# Mutational series of a nanobody against a PRC-barrel domain-containing protein

Target, a PRC-barrel domain-containing protein: MVSMLAEITELYDTKVYSDKGILIGAVKDIILDTDEQSIYGLYIENTNQDLVEGGSAISIPFRWIKAVGEIILLKKFPQKVKVPQTKDEI

Starting nanobody, numbered sequentially along the chain: EVQLVESGGGLVQPGGSLRLSCAASGFDSSIGSDIGWVRRAPGKGEELVARLDPFIGDTSYADSVKGRFTISADISKNTAYLQMNSLRVEDTAVYYCARSPVVRLGPGPGWQYWGQGTLVTVSS

Co-folded model of the target and the binder:
């Protein structure tokens, strides 16, 4: 759990690393949960293709954050995030 | 093909207990996904009753069921459970299990996979 207060604007462009120290990407935006009046998590565009198929944009729930400083470190991250196969993609 | 199948619903008196199960098939159990139980009572909308992030062990519950309901999972069986104790008439609903990837593509909507539902009736 993050134990410190932080200004949201200071999180933008902060680099996010997996629990194995591998760069995932940088914070593009913060996602709010308006029903619970809380922060859902981090929005990251242009992700590391070694961790996220196709470099797709992802959302990471706030509860996965281990530490926030000059970088953001996660408690865990999947070995590979795959893009679901659908017939609706072009 | 992902399928979620609920079981364990039925008729029970107020104050009783039931345990719902949700078996997943066609689902890679190594993928981190939120597990949820959602209920729909007659004439009411959907209510998220319980949520479990089995990847880090985090849970949350609706205020209406805190202290009475417990969500759990057996990852090796690819099965989730909802233990419902001290049941009340207002808990009568169709209960659905749902799953969604914890790390979502895009800013993304919530629950992507749903079961067919199991009816729980609490009456004297």
């Amino acid at each position: 759990m993050v134990s410190m207060l932080a200004e949201i604007t200071e999180l933008y462009d902060t680099k996010v690393y997996s629990d194995k120290g591998i760069l995932i990407g940088a914070v593009k935006d913060i996602i709010l949960d308006t029903d619970e009046q809380s922060i859902y998590g981090l929005y990251i565009e242009n992700t590391n293709q070694d961790l996220v198929e196709g470099g797709s944009a992802i959302s990471i729930p706030f509860r996965w954050i281990k530490a926030v400083g000059e970088i953001i470190l996660l408690k865990k991250f999947p070995q590979k995030v795959k893009v679901p196969q659908t017939k609706d993609e072009i | 093909e992902v399928q979620l199948v609920e079981s364990g619903g039925g008729l029970v008196q107020p104050g009783g207990s039931l345990r719902l199960s949700c078996a997943a098939s066609g689902f890679d159990s190594s993928i981190g996904s939120d597990i949820g139980w959602v209920r729909r009572a007659p004439g009411k909308g959907e209510e998220l009753v319980a949520r479990l992030d089995p990847f880090i062990g985090d849970t949350s519950y609706a205020d209406s069921v805190k202290g009475r309901f417990t969500i759990s999972a057996d990852i090796s069986k690819n099965t989730a459970y909802l233990q419902m104790n001290s049941l009340r008439v207002e808990d009568t609903a169709v209960y659905y299990c749902a799953r969604s990837p914890v790390v979502r593509l895009g800013p993304g909507p919530g629950w992507q996979y749903w079961g067919q539902g199991t009816l729980v009736t609490v009456s004297s």

All structures and binding outcomes described here are computed predictions, not measurements.

## D34Y, F55W and V102W

The predicted interface is less stable after binder mutations D34Y, F55W and V102W. In the parent sequence, D34 forms a salt bridge with target R63, F55 lies against target W64, K76 and F77, and V102 against target P61 and W64. The variant cannot be placed reliably, so lost charge pairing and crowding are only possible causes.

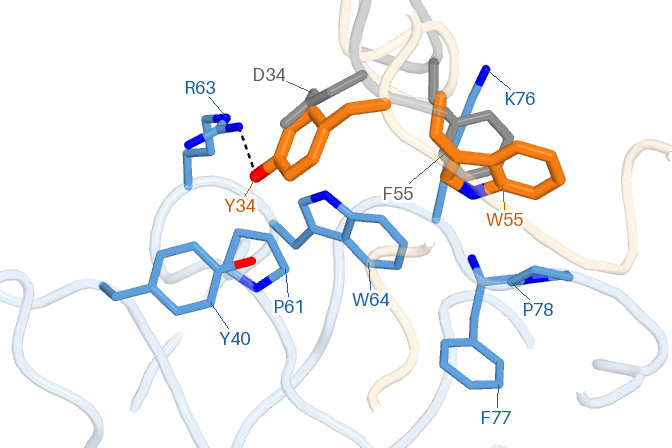
F55W and D34Y near target R63, W64 and K76, with old side chains gray, new ones orange and target residues blue. In every panel, a dashed line is a polar contact in that particular model; a bond that most other predictions lack is treated as absent in the text.

## D34R, D53T and G106P

D34R, D53T and G106P bring a large predicted impairment. D34 and D53 both pair with target R63 in the parent, so removing them and adding an arginine plausibly turns attraction into repulsion. Proline also removes the backbone NH at binder position 106. No dependable pose emerges.

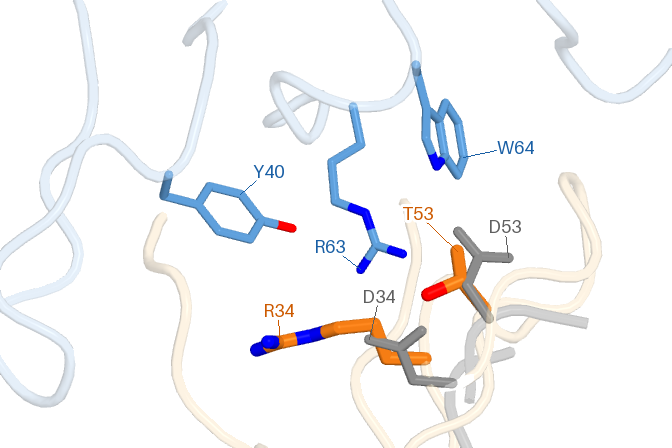
D53T and D34R beside target Y40, R63 and W64.

## F55L, V102A and P107R

With F55L, V102A and P107R, predicted binding suffers. Two side chains that rest on target W64 shrink, and arginine replaces the proline against target Y43. The variant's placement is uncertain, so contacts cannot identify the cause.

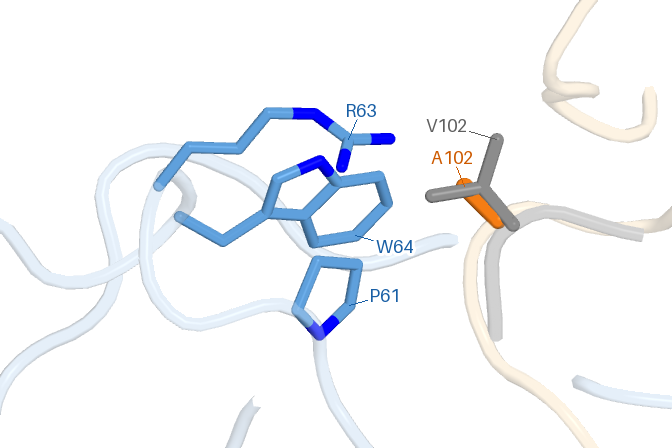
V102A near target P61, R63 and W64.

## L105E, G106R and P107Q

Modelled binding remains comparable after L105E, G106R and P107Q, and the parent is kept. E105 leaves target V83 and P84 for A57, and R106 loses the backbone hydrogen bonds to target A57 and S59. Q107 may compensate by contacting target I31 and Y40 and hydrogen-bonding to S59.

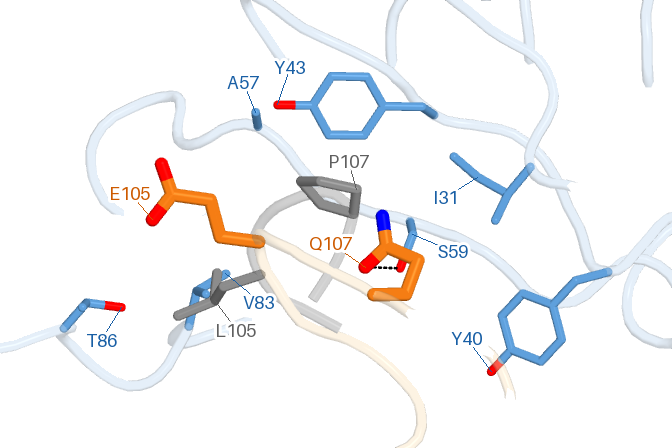
L105E and P107Q among target I31, Y40, A57 and S59.

## G32P, F55Y and L105I

The interface is predicted to be far more stable after G32P, F55Y and L105I, and this variant becomes the parent sequence. P32 meets target W64 and P78, where glycine has no lasting contact, and may stiffen CDR1. Y55 preserves the phenylalanine's contacts. I105 adds target S56 to V83 and P84, and binder V103 reaches target V81. Wider packing probably helps, but no single mutation can be credited.

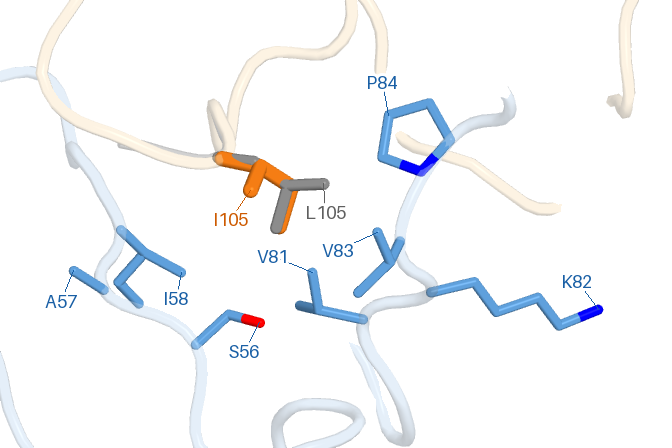
L105I near target S56, V83 and P84.

## Y55L, D58S and I105L

Y55L, D58S and I105L cause a large computed impairment. L55 loses target F77 and the backbone hydrogen bond to target K76. S58 only grazes target R63, against which the aspartate sits, and L105 gives up target S56. Contact thus thins in both CDR2 and CDR3.

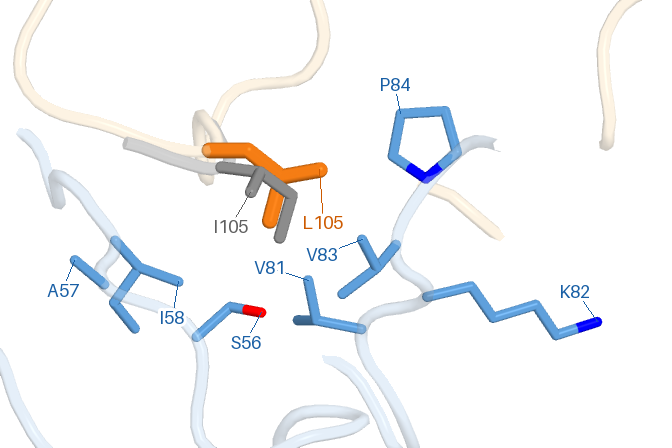
I105L near target S56, V83 and P84.

## R51Y, Y55W and P107G

With R51Y, Y55W and P107G, expected binding suffers greatly, and no reliable pose is found. R51Y removes a like charge near target R63, but any relief appears to be outweighed. Tryptophan may be too bulky beside target W64 and F77, and glycine lacks the ring that meets target Y43.

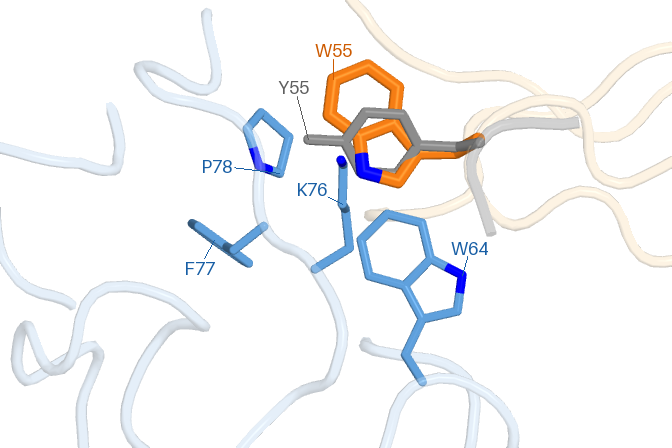
Y55W beside target W64, K76, F77 and P78.

## Y55L, V103I and G110S

Predicted binding deteriorates sharply after Y55L, V103I and G110S. I103 gains target F77 and P78, and S110 hydrogen-bonds to target D33 and D35. However, L55 loses target F77 and its bond to K76, binder G106 its bonds to target A57 and S59, and binder P107 its contact with target Y43. These losses seem to dominate.

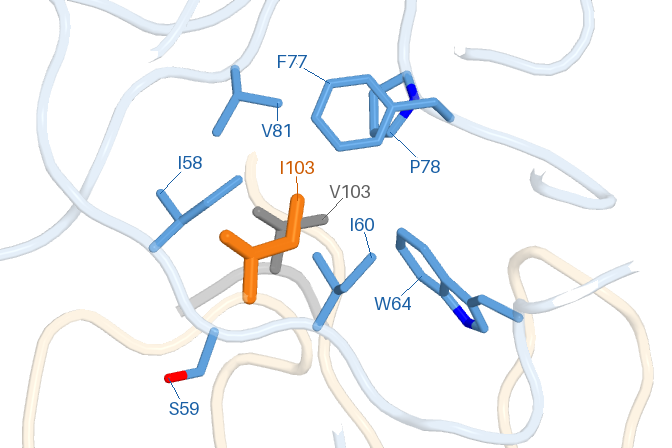
V103I among target I58, W64, F77 and V81.

## D28Y, I105V and P107H

The modelled interface is far less stable after D28Y, I105V and P107H. Y28 loses a marginal contact with target K82, the shorter V105 no longer reaches target S56, and H107 stays on target Y43. These modest changes do not explain so large a decline.

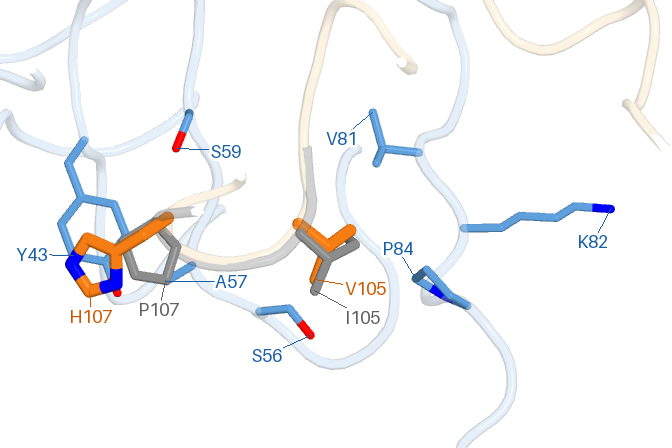
I105V and P107H near target Y43, S56 and P84.

## I56V, V102W and R104Y

I56V, V102W and R104Y give a large predicted impairment, with no trustworthy pose. In the parent, I56 contacts target R63, W64 and K76, and R104 pairs backbone to backbone with target S59. Tryptophan may overfill the site of V102 beside target P61 and W64, although its effect is not isolated.

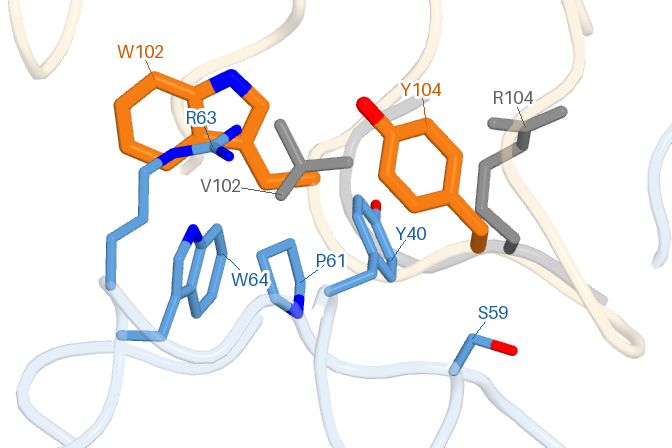
V102W and R104Y near target Y40, S59, P61 and W64.

## P32I, D34Q and I56Y

With P32I, D34Q and I56Y, computed binding suffers greatly. I32 loses target W64 and P78, neutral Q34 forfeits the salt bridge to target R63, and Y56 no longer touches that arginine. The binder shifts, suggesting that these contacts help to orient it.

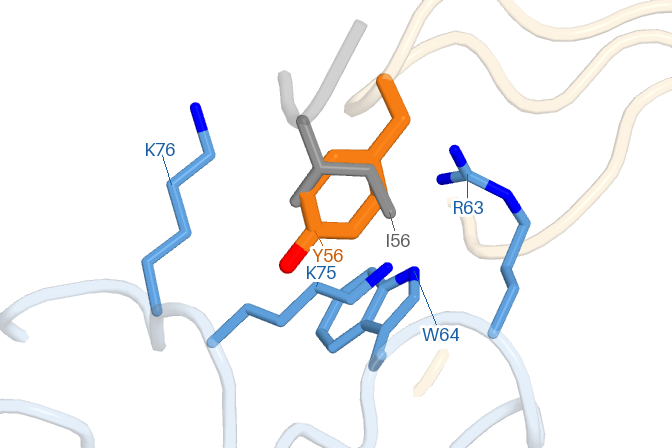
I56Y beside target R63, W64 and K76.

## V102A, P107R and G110Q

Predicted binding improves after V102A, P107R and G110Q, and this variant becomes the parent sequence. A102 loses target P61 but keeps W64, and its backbone bonds to target Y40. R107 retains target Y43 and adds a salt bridge to D29, while Q110 makes a new hydrogen bond to target D33. Binder R104 and G106 gain bonds to target Y40 and S59, respectively.

Engaging the target's aspartates plausibly contributes. V102A and P107R fare worse alongside F55L in the starting sequence, so the accompanying residues appear to matter.

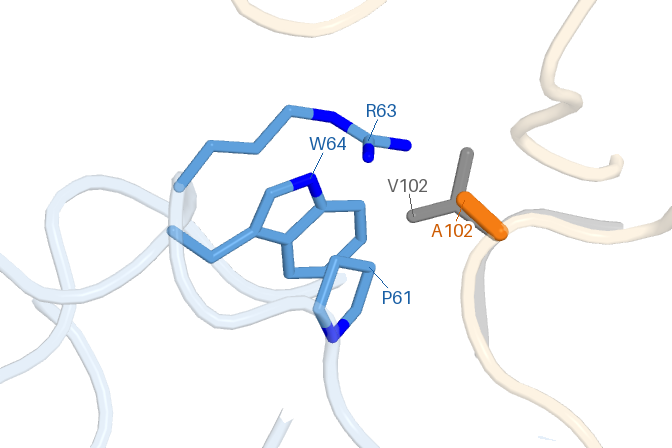
V102A near target P61, R63 and W64.

## A102P, V103G and I105P

The interface is expected to be far less stable after A102P, V103G and I105P. Glycine removes the side chain lodged against target I58, W64 and V81. The prolines may distort CDR3 where it meets target Y40 and V83, but the pose is too uncertain to confirm this.

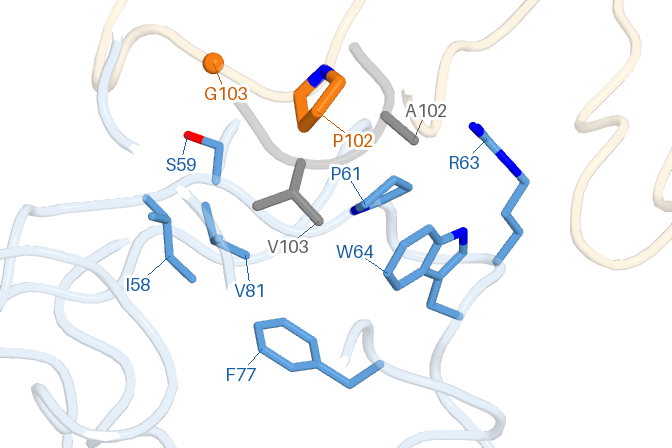
V103G and A102P, overlaid on the parent's pose, near target I58, W64 and V81.

## V103A, R107P and Q110H

V103A, R107P and Q110H produce a large modelled impairment. A103 keeps target W64 but loses I58 and V81, P107 loses target D29 and Y43, and the binder shifts. H110 still bonds to target D33, making the other two mutations the likelier causes.

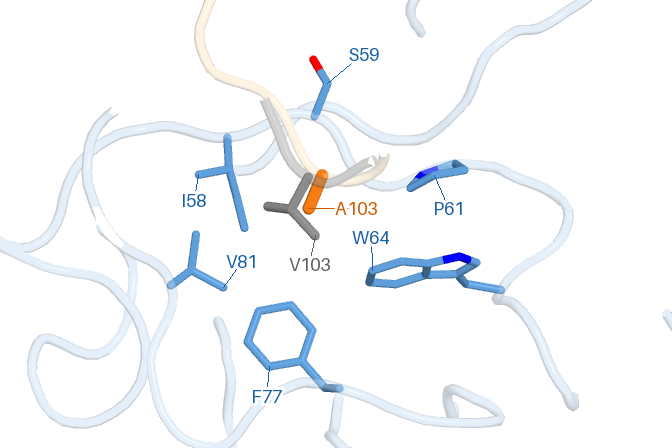
V103A among target I58, W64 and V81.

## Y55L, D58S and Q110S

With Y55L, D58S and Q110S, predicted binding suffers heavily. In this parent, Y55 also touches target P78 and hydrogen-bonds to the backbone of target F77, whereas leucine retains only the packing against W64 and K76. S58 scarcely reaches target R63, and S110 loses target D33.

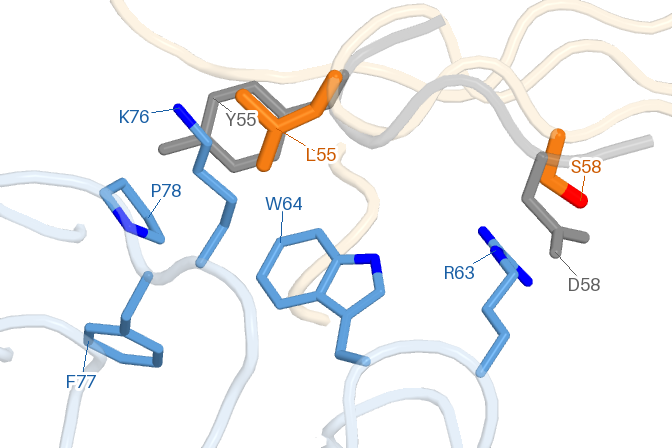
Y55L and D58S beside target R63, W64, K76 and F77.

## P54E, Y55L and W111F

Computed binding deteriorates after P54E, Y55L and W111F. Binder positions 54 and 111 make no persistent target contact before or after. L55 loses target F77 and the tyrosine's hydrogen bonds, and binder P32 leaves target W64. This points to Y55L, although the other mutations could alter loop shape.

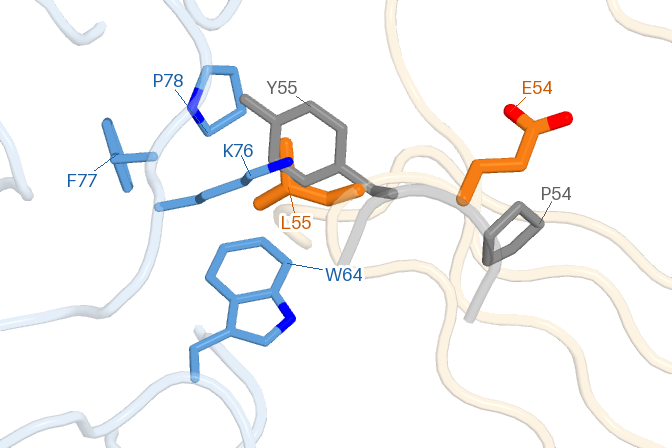
Y55L and P54E near target W64, K76, F77 and P78.

## Y55L, A102G and R107P

The predicted interface is far less stable after Y55L, A102G and R107P. L55 loses target F77 and P78, G102 only brushes target Y40 and W64, and P107 gives up target D29 and Y43. Binder G106 also loses its bonds to target S59, perhaps because CDR3 changes shape.

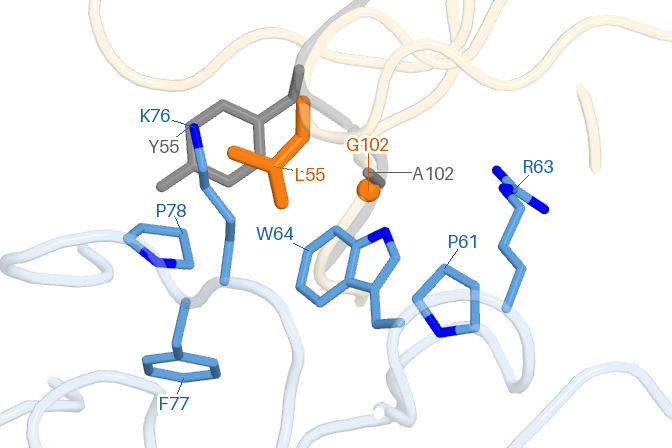
Y55L and A102G near target P61, W64 and F77.

## Final design and target preferences

The best design carries G32P, F55Y, V102A, L105I, P107R and G110Q. It has a confidently modelled interface and is predicted to bind far better than the starting nanobody.

Final sequence: EVQLVESGGGLVQPGGSLRLSCAASGFDSSIPSDIGWVRRAPGKGEELVARLDPYIGDTSYADSVKGRFTISADISKNTAYLQMNSLRVEDTAVYYCARSPAVRIGRGPQWQYWGQGTLVTVSS

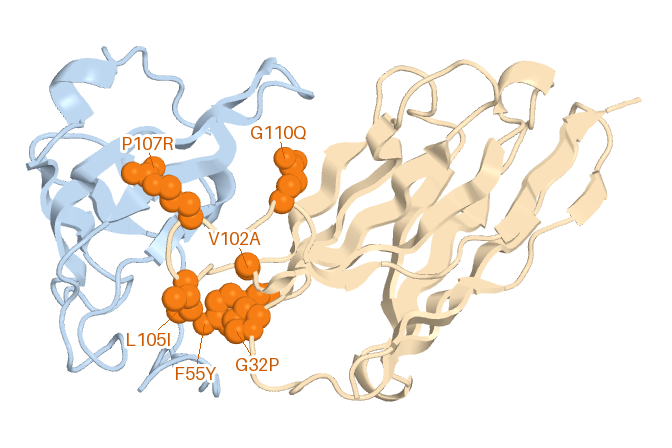
The final complex, with the target pale blue, the binder pale orange and side chains that differ from the start as orange spheres.

Because every variant combines mutations, preferences at single positions are inferences. The predictions favor covering target W64 and its nonpolar neighbors with proline at binder position 32, tyrosine at 55, isoleucine at 56, a small side chain such as alanine at 102, and valine at 103. Isoleucine at 105 extends this packing to target V83.

Around that core, they favor complementary polar groups. Binder D34, D53 and D58 surround target R63, binder R107 pairs with target D29, and binder Q110 bonds to target D33. The backbone of binder R104 and G106 runs along target A57 and S59, although one variant loses the bonds at 106 without a net penalty.

The predictions disfavor variants that remove the aspartates around target R63, place leucine or tryptophan at binder position 55, put tryptophan, proline or glycine at 102, or shorten the side chain at 103.